The starting design is a 113-residue nanobody modelled against a type VII secretion system EssD-like domain-containing protein from an unclassified Flavobacterium. All structures and outcomes here are computer predictions, and none has been measured.

Target sequence: MKKIFYFLFFLISVAMNAQNEPYDFSDLDTREKVISKAKTSSALQRNLLISEEFNGKDEFMNIVYITKEAAEKKLKIEERIIESLNQGKELSIQINPIYKGKSFVPEKIIIQISGDENFTEEILVW

Starting design: DVQLVESGGGLVQPGGSLRLSCAASESIFSVYMSAWYRQGPGEQRELVAVILSPEPIDYADSVKGRFTISRDNAKNMVYLLMSNLRPEDTAVYYCNRGPFGPWGQGTQVTVSS

Co-folded model of the target and the binder:
């Protein structure tokens, strides 16, 4: 009876550990910690805030660390902007990360488009 | 266009203190980053301190515990308080306010006995 109880408890514990949890990057309060997290985990990846498609440079001021999901959403928004530019539309583009607490991982990225089109996209990171 | 002006540099003895200031010509609505860089003779420009909006602050290892970055949003100013200065802190100091922001002309700091 004891062995059956421990076996069932073990199975429940393993299943609960597989559940999705929201990201929490609040302990990553230095640049070094964020970089280390990105090297040792798939939770974060290096991203150019202004992508190379918009002549963004690979420089400290242009680097953020964000989730894969946020990077994918950012890419889709950028592809839409590029399509509009290819149609001859004149656009002004602002991209701003917004931080939460002491963390060096943005809470969100705000993309603001003005000119021939006017819209704002919010990309939640965590 | 926004202009950045660094000031507060000068000649100081080792162990001394200086406060650098970075003024913007007008308010920058969406400034998420302010940073201080320095460049010594024949050296590459290096990051010294960064302050992100609203709270994160970080420093180069060589200046931790000696330098303090701060901001005054009402005056649209960013500061670098440098204490216990060493000869190796001799450099031109620049501020920068993100990839959309310009570079200023810098302010010279010289630490010499």

Numbering is sequential along each chain, with no antibody scheme applied. The binder's CDR2 lies along the target loop from Y99 to F104, while CDR3 covers target I50, M61 and N62. Binder M33 and framework residues L47 and W103 gather around the target's helical F60 and M61. Substitutions always refer to the binder, and each trial is compared with the incumbent, the best design so far.

Trial 1 is S53T/P56A, in CDR2. S53 grazes target Y99, and P56 rests on target K102, S103 and F104. The pair is predicted to bind better and becomes the incumbent. The pose shifts: T53 lies against target Y99 and K100 and hydrogen-bonds to the G101 backbone, while A56 retains K102 and F104. Threonine's extra methyl and the removal of proline's ring may both help the loops fit.

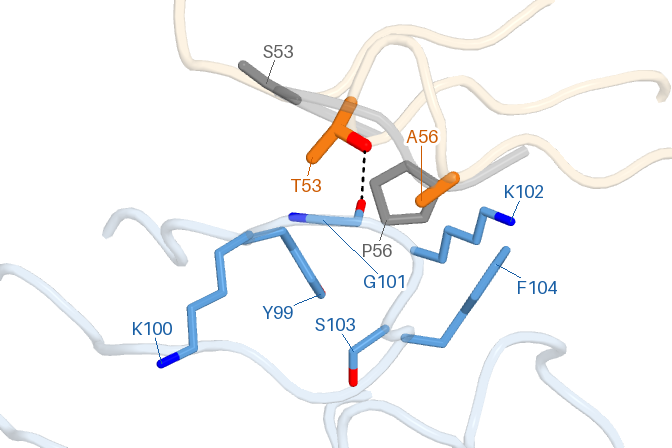
S53T/P56A beside target Y99 to F104, with old side chains gray, new ones orange and target residues blue. Throughout, dashed lines are the polar contacts of just the one model drawn; only those that persist from model to model count as bonds in the text.

Trial 2 is L52F/E55N. L52 sits against target Y99 and F104, and E55 against target K102. The predicted effect is strongly negative, and the model finds no reliable placement. A poor fit for the ring or the loss of an acid beside lysine could be responsible.

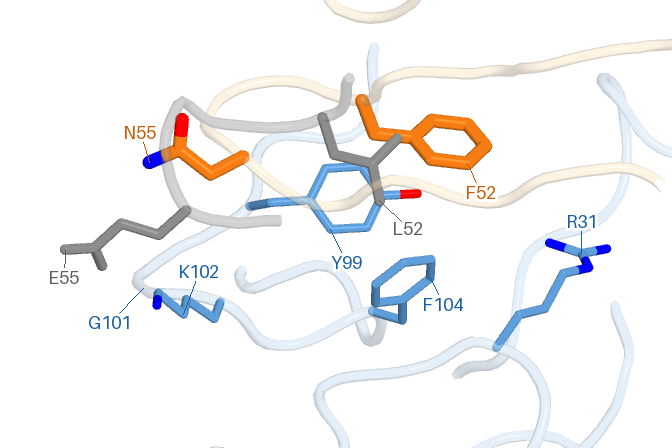
L52F/E55N with target Y99, K102 and F104.

Trial 3, L52V/D58W, changes that leucine along with D58, which also touches target F104. It is expected to hurt badly. The binding position becomes uncertain, so we can only suspect that valine reaches too little or tryptophan takes too much room.

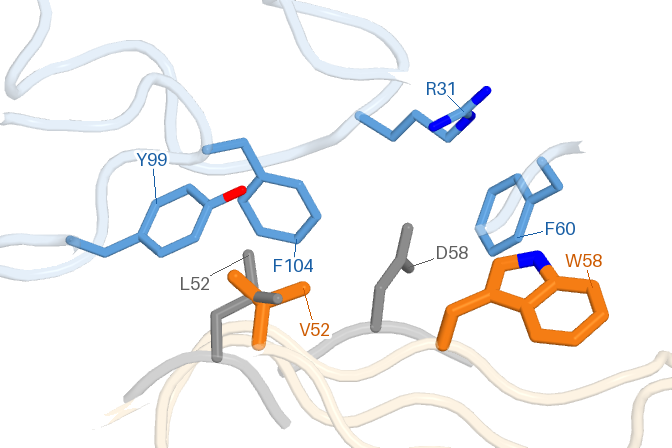
L52V/D58W with target R31, F60, Y99 and F104.

Trial 4 is D58V/P99T. D58 borders target F104, and P99 in CDR3 covers target I50, M61 and N62. This variant is predicted to bind much worse. No dependable structure emerges to distinguish the loss of charge from the loss of proline.

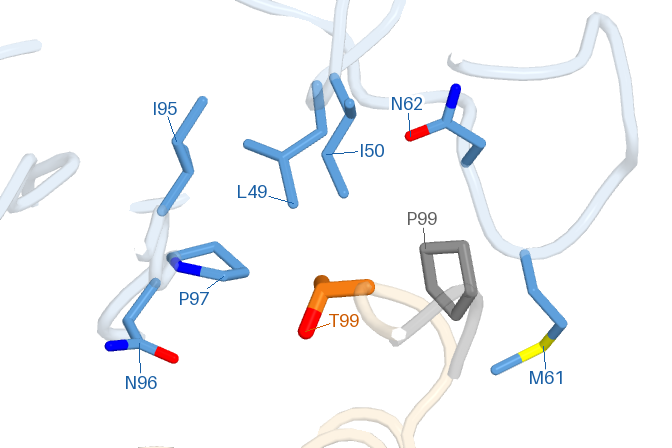
P99T with target L49, I50, M61 and N62.

Trial 5, L52M/T53V, alters the leucine against target Y99 and F104 and the threonine bonded to the target G101 backbone. The predicted effect is very negative, with no settled pose. Valine resembles threonine in shape but lacks its hydroxyl, which may matter, as may methionine's flexibility.

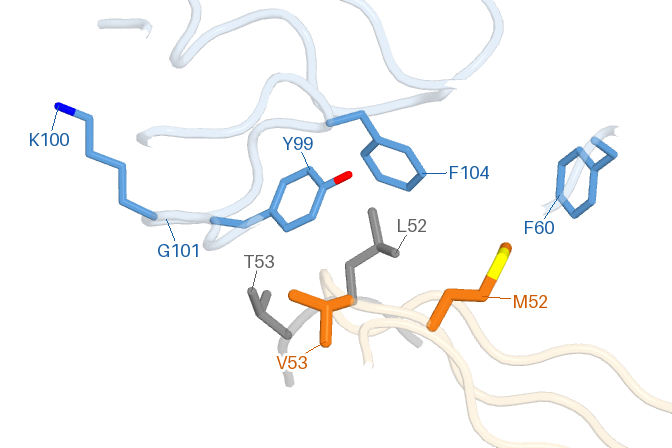
L52M/T53V with target Y99, K100, G101 and F104.

Trial 6 is S34A/N96R, in CDR1 and CDR3. Neither residue steadily touches the target in the incumbent. The pair is expected to hurt severely and leaves the placement unresolved. The contacts do not explain this.

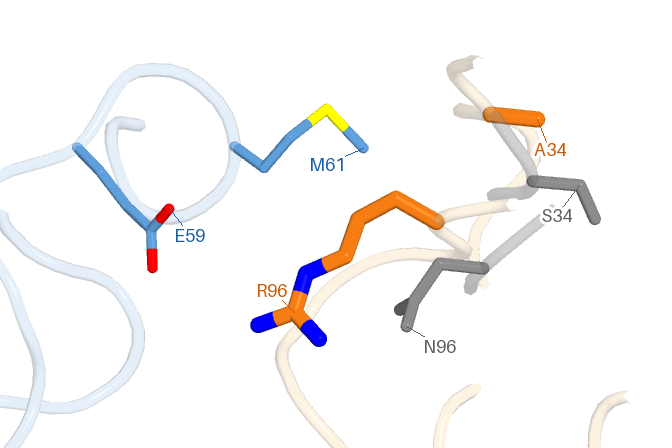
S34A/N96R with target E59 and M61.

Trial 7 is S30D/Y32M, in CDR1. S30 makes no steady contact, while Y32 lies on the target strand at N96 and I98. The predicted effect is positive, and both substitutions carry forward. D30 stays off the target and M32 only brushes target N96, but binder V31, V50 and D58 gain contact with target I98, F104 and T30, respectively. Removing the bulky ring may let its neighbours settle, although D30 could also contribute.

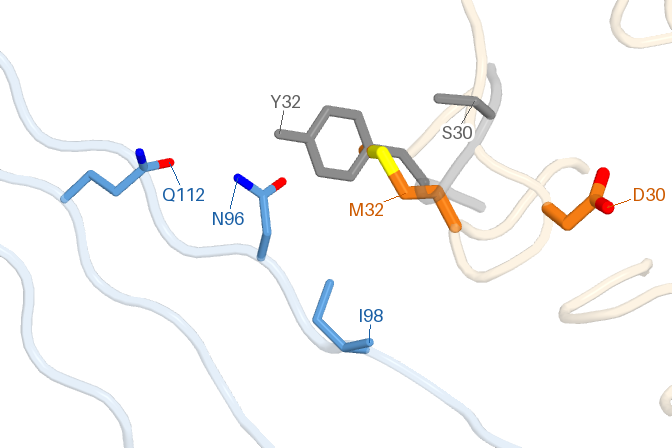
S30D/Y32M with target N96, I98 and Q112.

Trial 8 is E55A/D58N. E55 touches target K102, while D58 meets target T30 and F104 and hydrogen-bonds to the R31 backbone. The variant is predicted to bind far worse and cannot be placed with confidence. Both changes remove negative charge near basic target residues, a plausible cause.

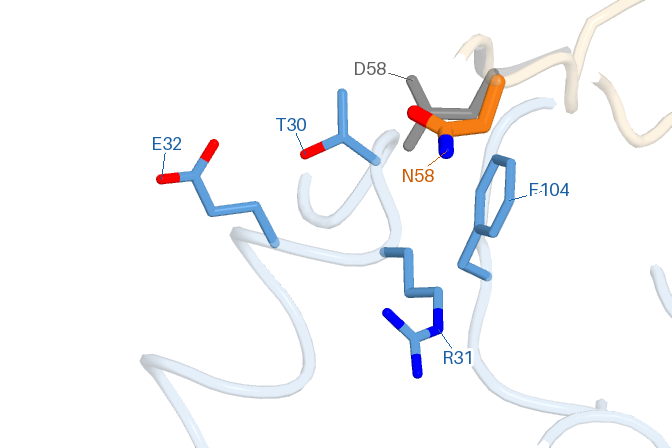
D58N, overlaid on the earlier design's pose, with target T30, R31, E32 and F104.

Trial 9 is A56Q/I57M. A56 contacts target K102 and F104, and I57 just reaches F104. The predicted effect is sharply negative. No trustworthy pose results, though longer side chains might crowd this target loop.

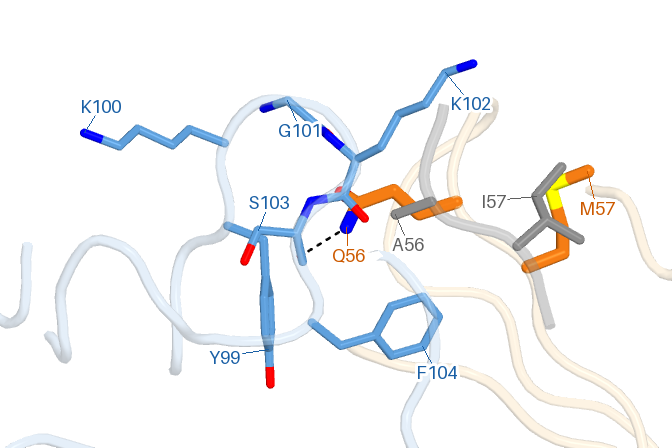
A56Q/I57M beside target Y99 to F104.

Trial 10 is M32L/N96Y. M32 skims target N96, and the binder's own N96 now rests on target M61. The pair is predicted to bind worse. L32 sits more fully on target N96 and Y96 adds a hydrogen bond to the target M61 backbone, but binder P99 loses M61 and N62. The new contacts may come at the expense of CDR3's fit.

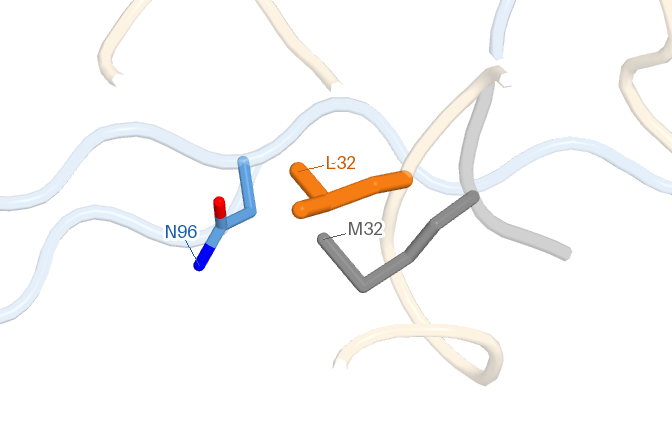
M32L with target N96.

Trial 11 is G98D/G101D, in CDR3. Binder G98 lightly touches target M61, and binder G101 has no steady partner. The pair is expected to help greatly and becomes the incumbent. D98 only grazes target M61 and N96, D101 makes no steady contact, and binder M32 now lies on target N96 and I98. Direct contacts explain little of so large a gain. Replacing glycines may restrain the loop, or the added charge may act at a distance.

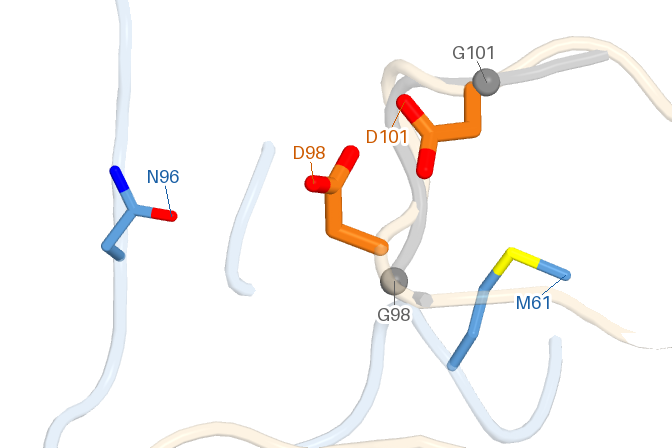
G98D/G101D with target M61 and N96.

Trial 12 is M32Y/F100N. M32 contacts target N96 and I98, while F100 spans target I50, Q94 and I95. The predicted effect is strongly negative. Y32 keeps only target N96, N100 keeps only I50, and binder V31 loses its backbone hydrogen bond to target Y99. A small polar residue probably covers less than the phenyl ring, and the returning tyrosine may disturb CDR1.

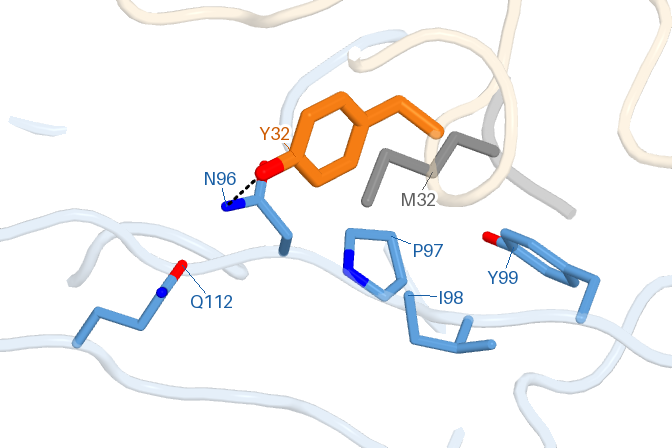
M32Y with target N96, P97, I98 and Y99.

Trial 13, L52N/F100I, replaces the leucine on target Y99 and F104 and the phenylalanine on target I50, Q94 and I95. It is predicted to bind much worse. N52 keeps both aromatic neighbours, but its amide probably suits them poorly. I100 reaches only target I50, suggesting that hydrophobicity alone cannot supply the ring's reach.

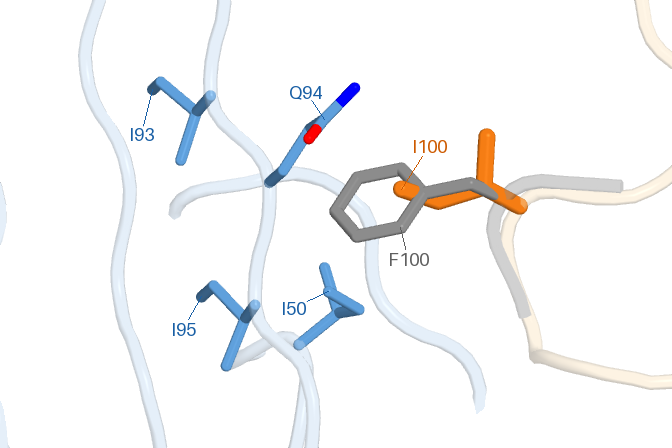
F100I with target I50, I93, Q94 and I95.

Trial 14 is D58Y/P99M. D58 contacts target T30, R31 and F104, and P99 contacts target L49, I50, M61 and N62. This is expected to hurt considerably. Y58 lies on target F60 and F104 without the R31 hydrogen bond, M99 loses target L49 and I50, and binder V31 loses its bond to target Y99. The larger side chains seem to unseat the binder.

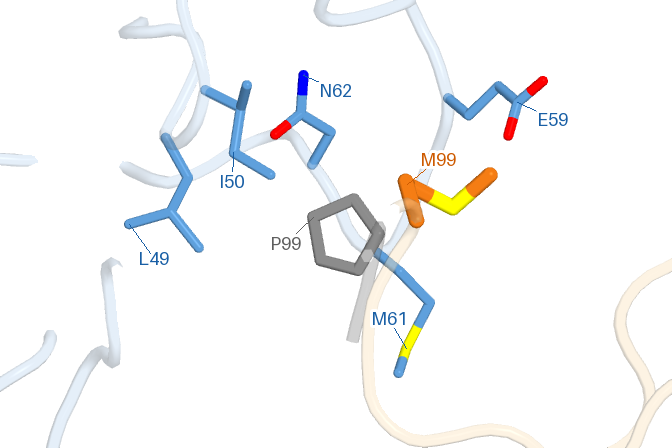
P99M with target L49, I50, M61 and N62.

Trial 15 is V31I/V50T. V31 touches target I98 and pairs backbone to backbone with Y99, while V50 sits against target F60 and F104. The predicted effect is heavily negative. I31 makes only glancing contacts, without the hydrogen bond, and T50 scarcely reaches F60. Extra bulk may spoil the backbone pairing, and a hydroxyl may be unwelcome among aromatic rings.

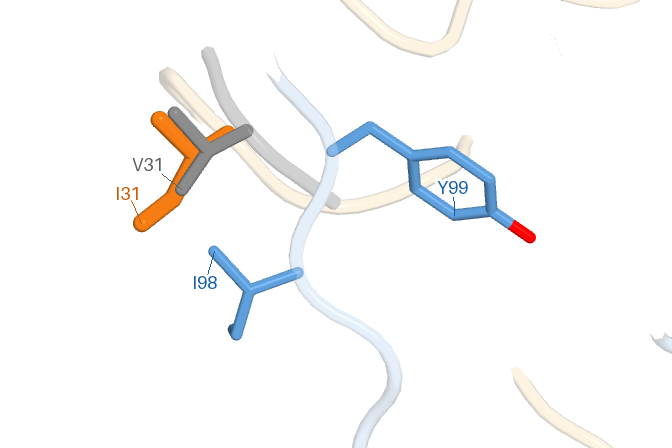
V31I with target I98 and Y99.

Trial 16, V31I/P99W, changes the valine at target I98 and Y99 and the proline at target L49, I50, M61 and N62. It is predicted to bind far worse. I31 has no steady contact, while W99 gives up target L49 and extends to G56 and K57. Both isoleucine variants lose the backbone bond, making that a likely contributor.

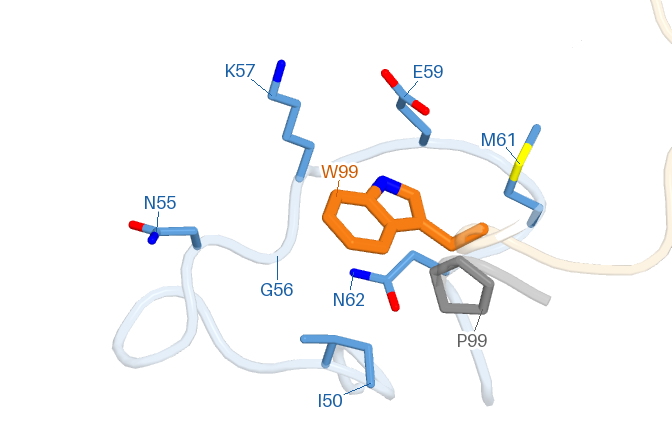
V31I's partner substitution P99W with target I50, G56, K57, M61 and N62.

Trial 17 is D98S/P99E. D98 brushes target M61 and N96, and P99 covers target L49, I50, M61 and N62. Predicted binding is about the same, so the incumbent stays. S98 still grazes M61, while E99 loses L49 but reaches target G56 and K57, hydrogen-bonding to N62 and the K57 backbone. These polar contacts may offset what is lost.

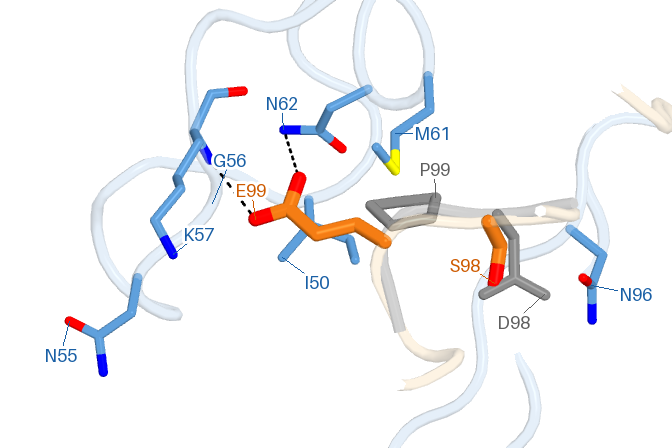
D98S/P99E with target I50, K57, M61, N62 and N96.

The best design is therefore the one from trial 11. It carries S30D/Y32M/S53T/P56A/G98D/G101D, has a confidently modelled interface, and is predicted to bind far better than the start.

Final design: DVQLVESGGGLVQPGGSLRLSCAASESIFDVMMSAWYRQGPGEQRELVAVILTPEAIDYADSVKGRFTISRDNAKNMVYLLMSNLRPEDTAVYYCNRDPFDPWGQGTQVTVSS

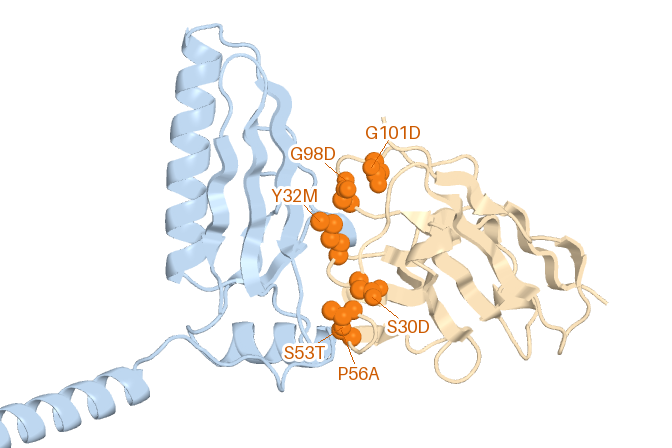
The final complex, with the target pale blue, the binder pale orange and side chains that differ from the start as orange spheres.

Since every trial changes a pair of residues, preferences at single positions remain inferences. The predictions favor nonpolar cover for target F60, M61, Y99 and F104, supplied by binder M33, V50, L52 and the framework's Y37, L47 and W103. They favor an aromatic ring at binder position 100, spanning target I50, Q94 and I95. Backbone hydrogen bonds complete the fit, from binder V31 to target Y99, T53 to target G101, and D58 to target R31.

Around this core, the favored binder has methionine at 32, a small residue at 56, and acids at 55 and 58 near the target's basic residues. In CDR3, the predictions favor aspartates over glycines at 98 and 101, taken together. Proline suits binder position 99, though glutamate is tolerated alongside S98. They argue against replacing binder L52 or D58, shrinking F100, adding bulk at 31, 56 or 96, or placing polar groups against the target's aromatic rings.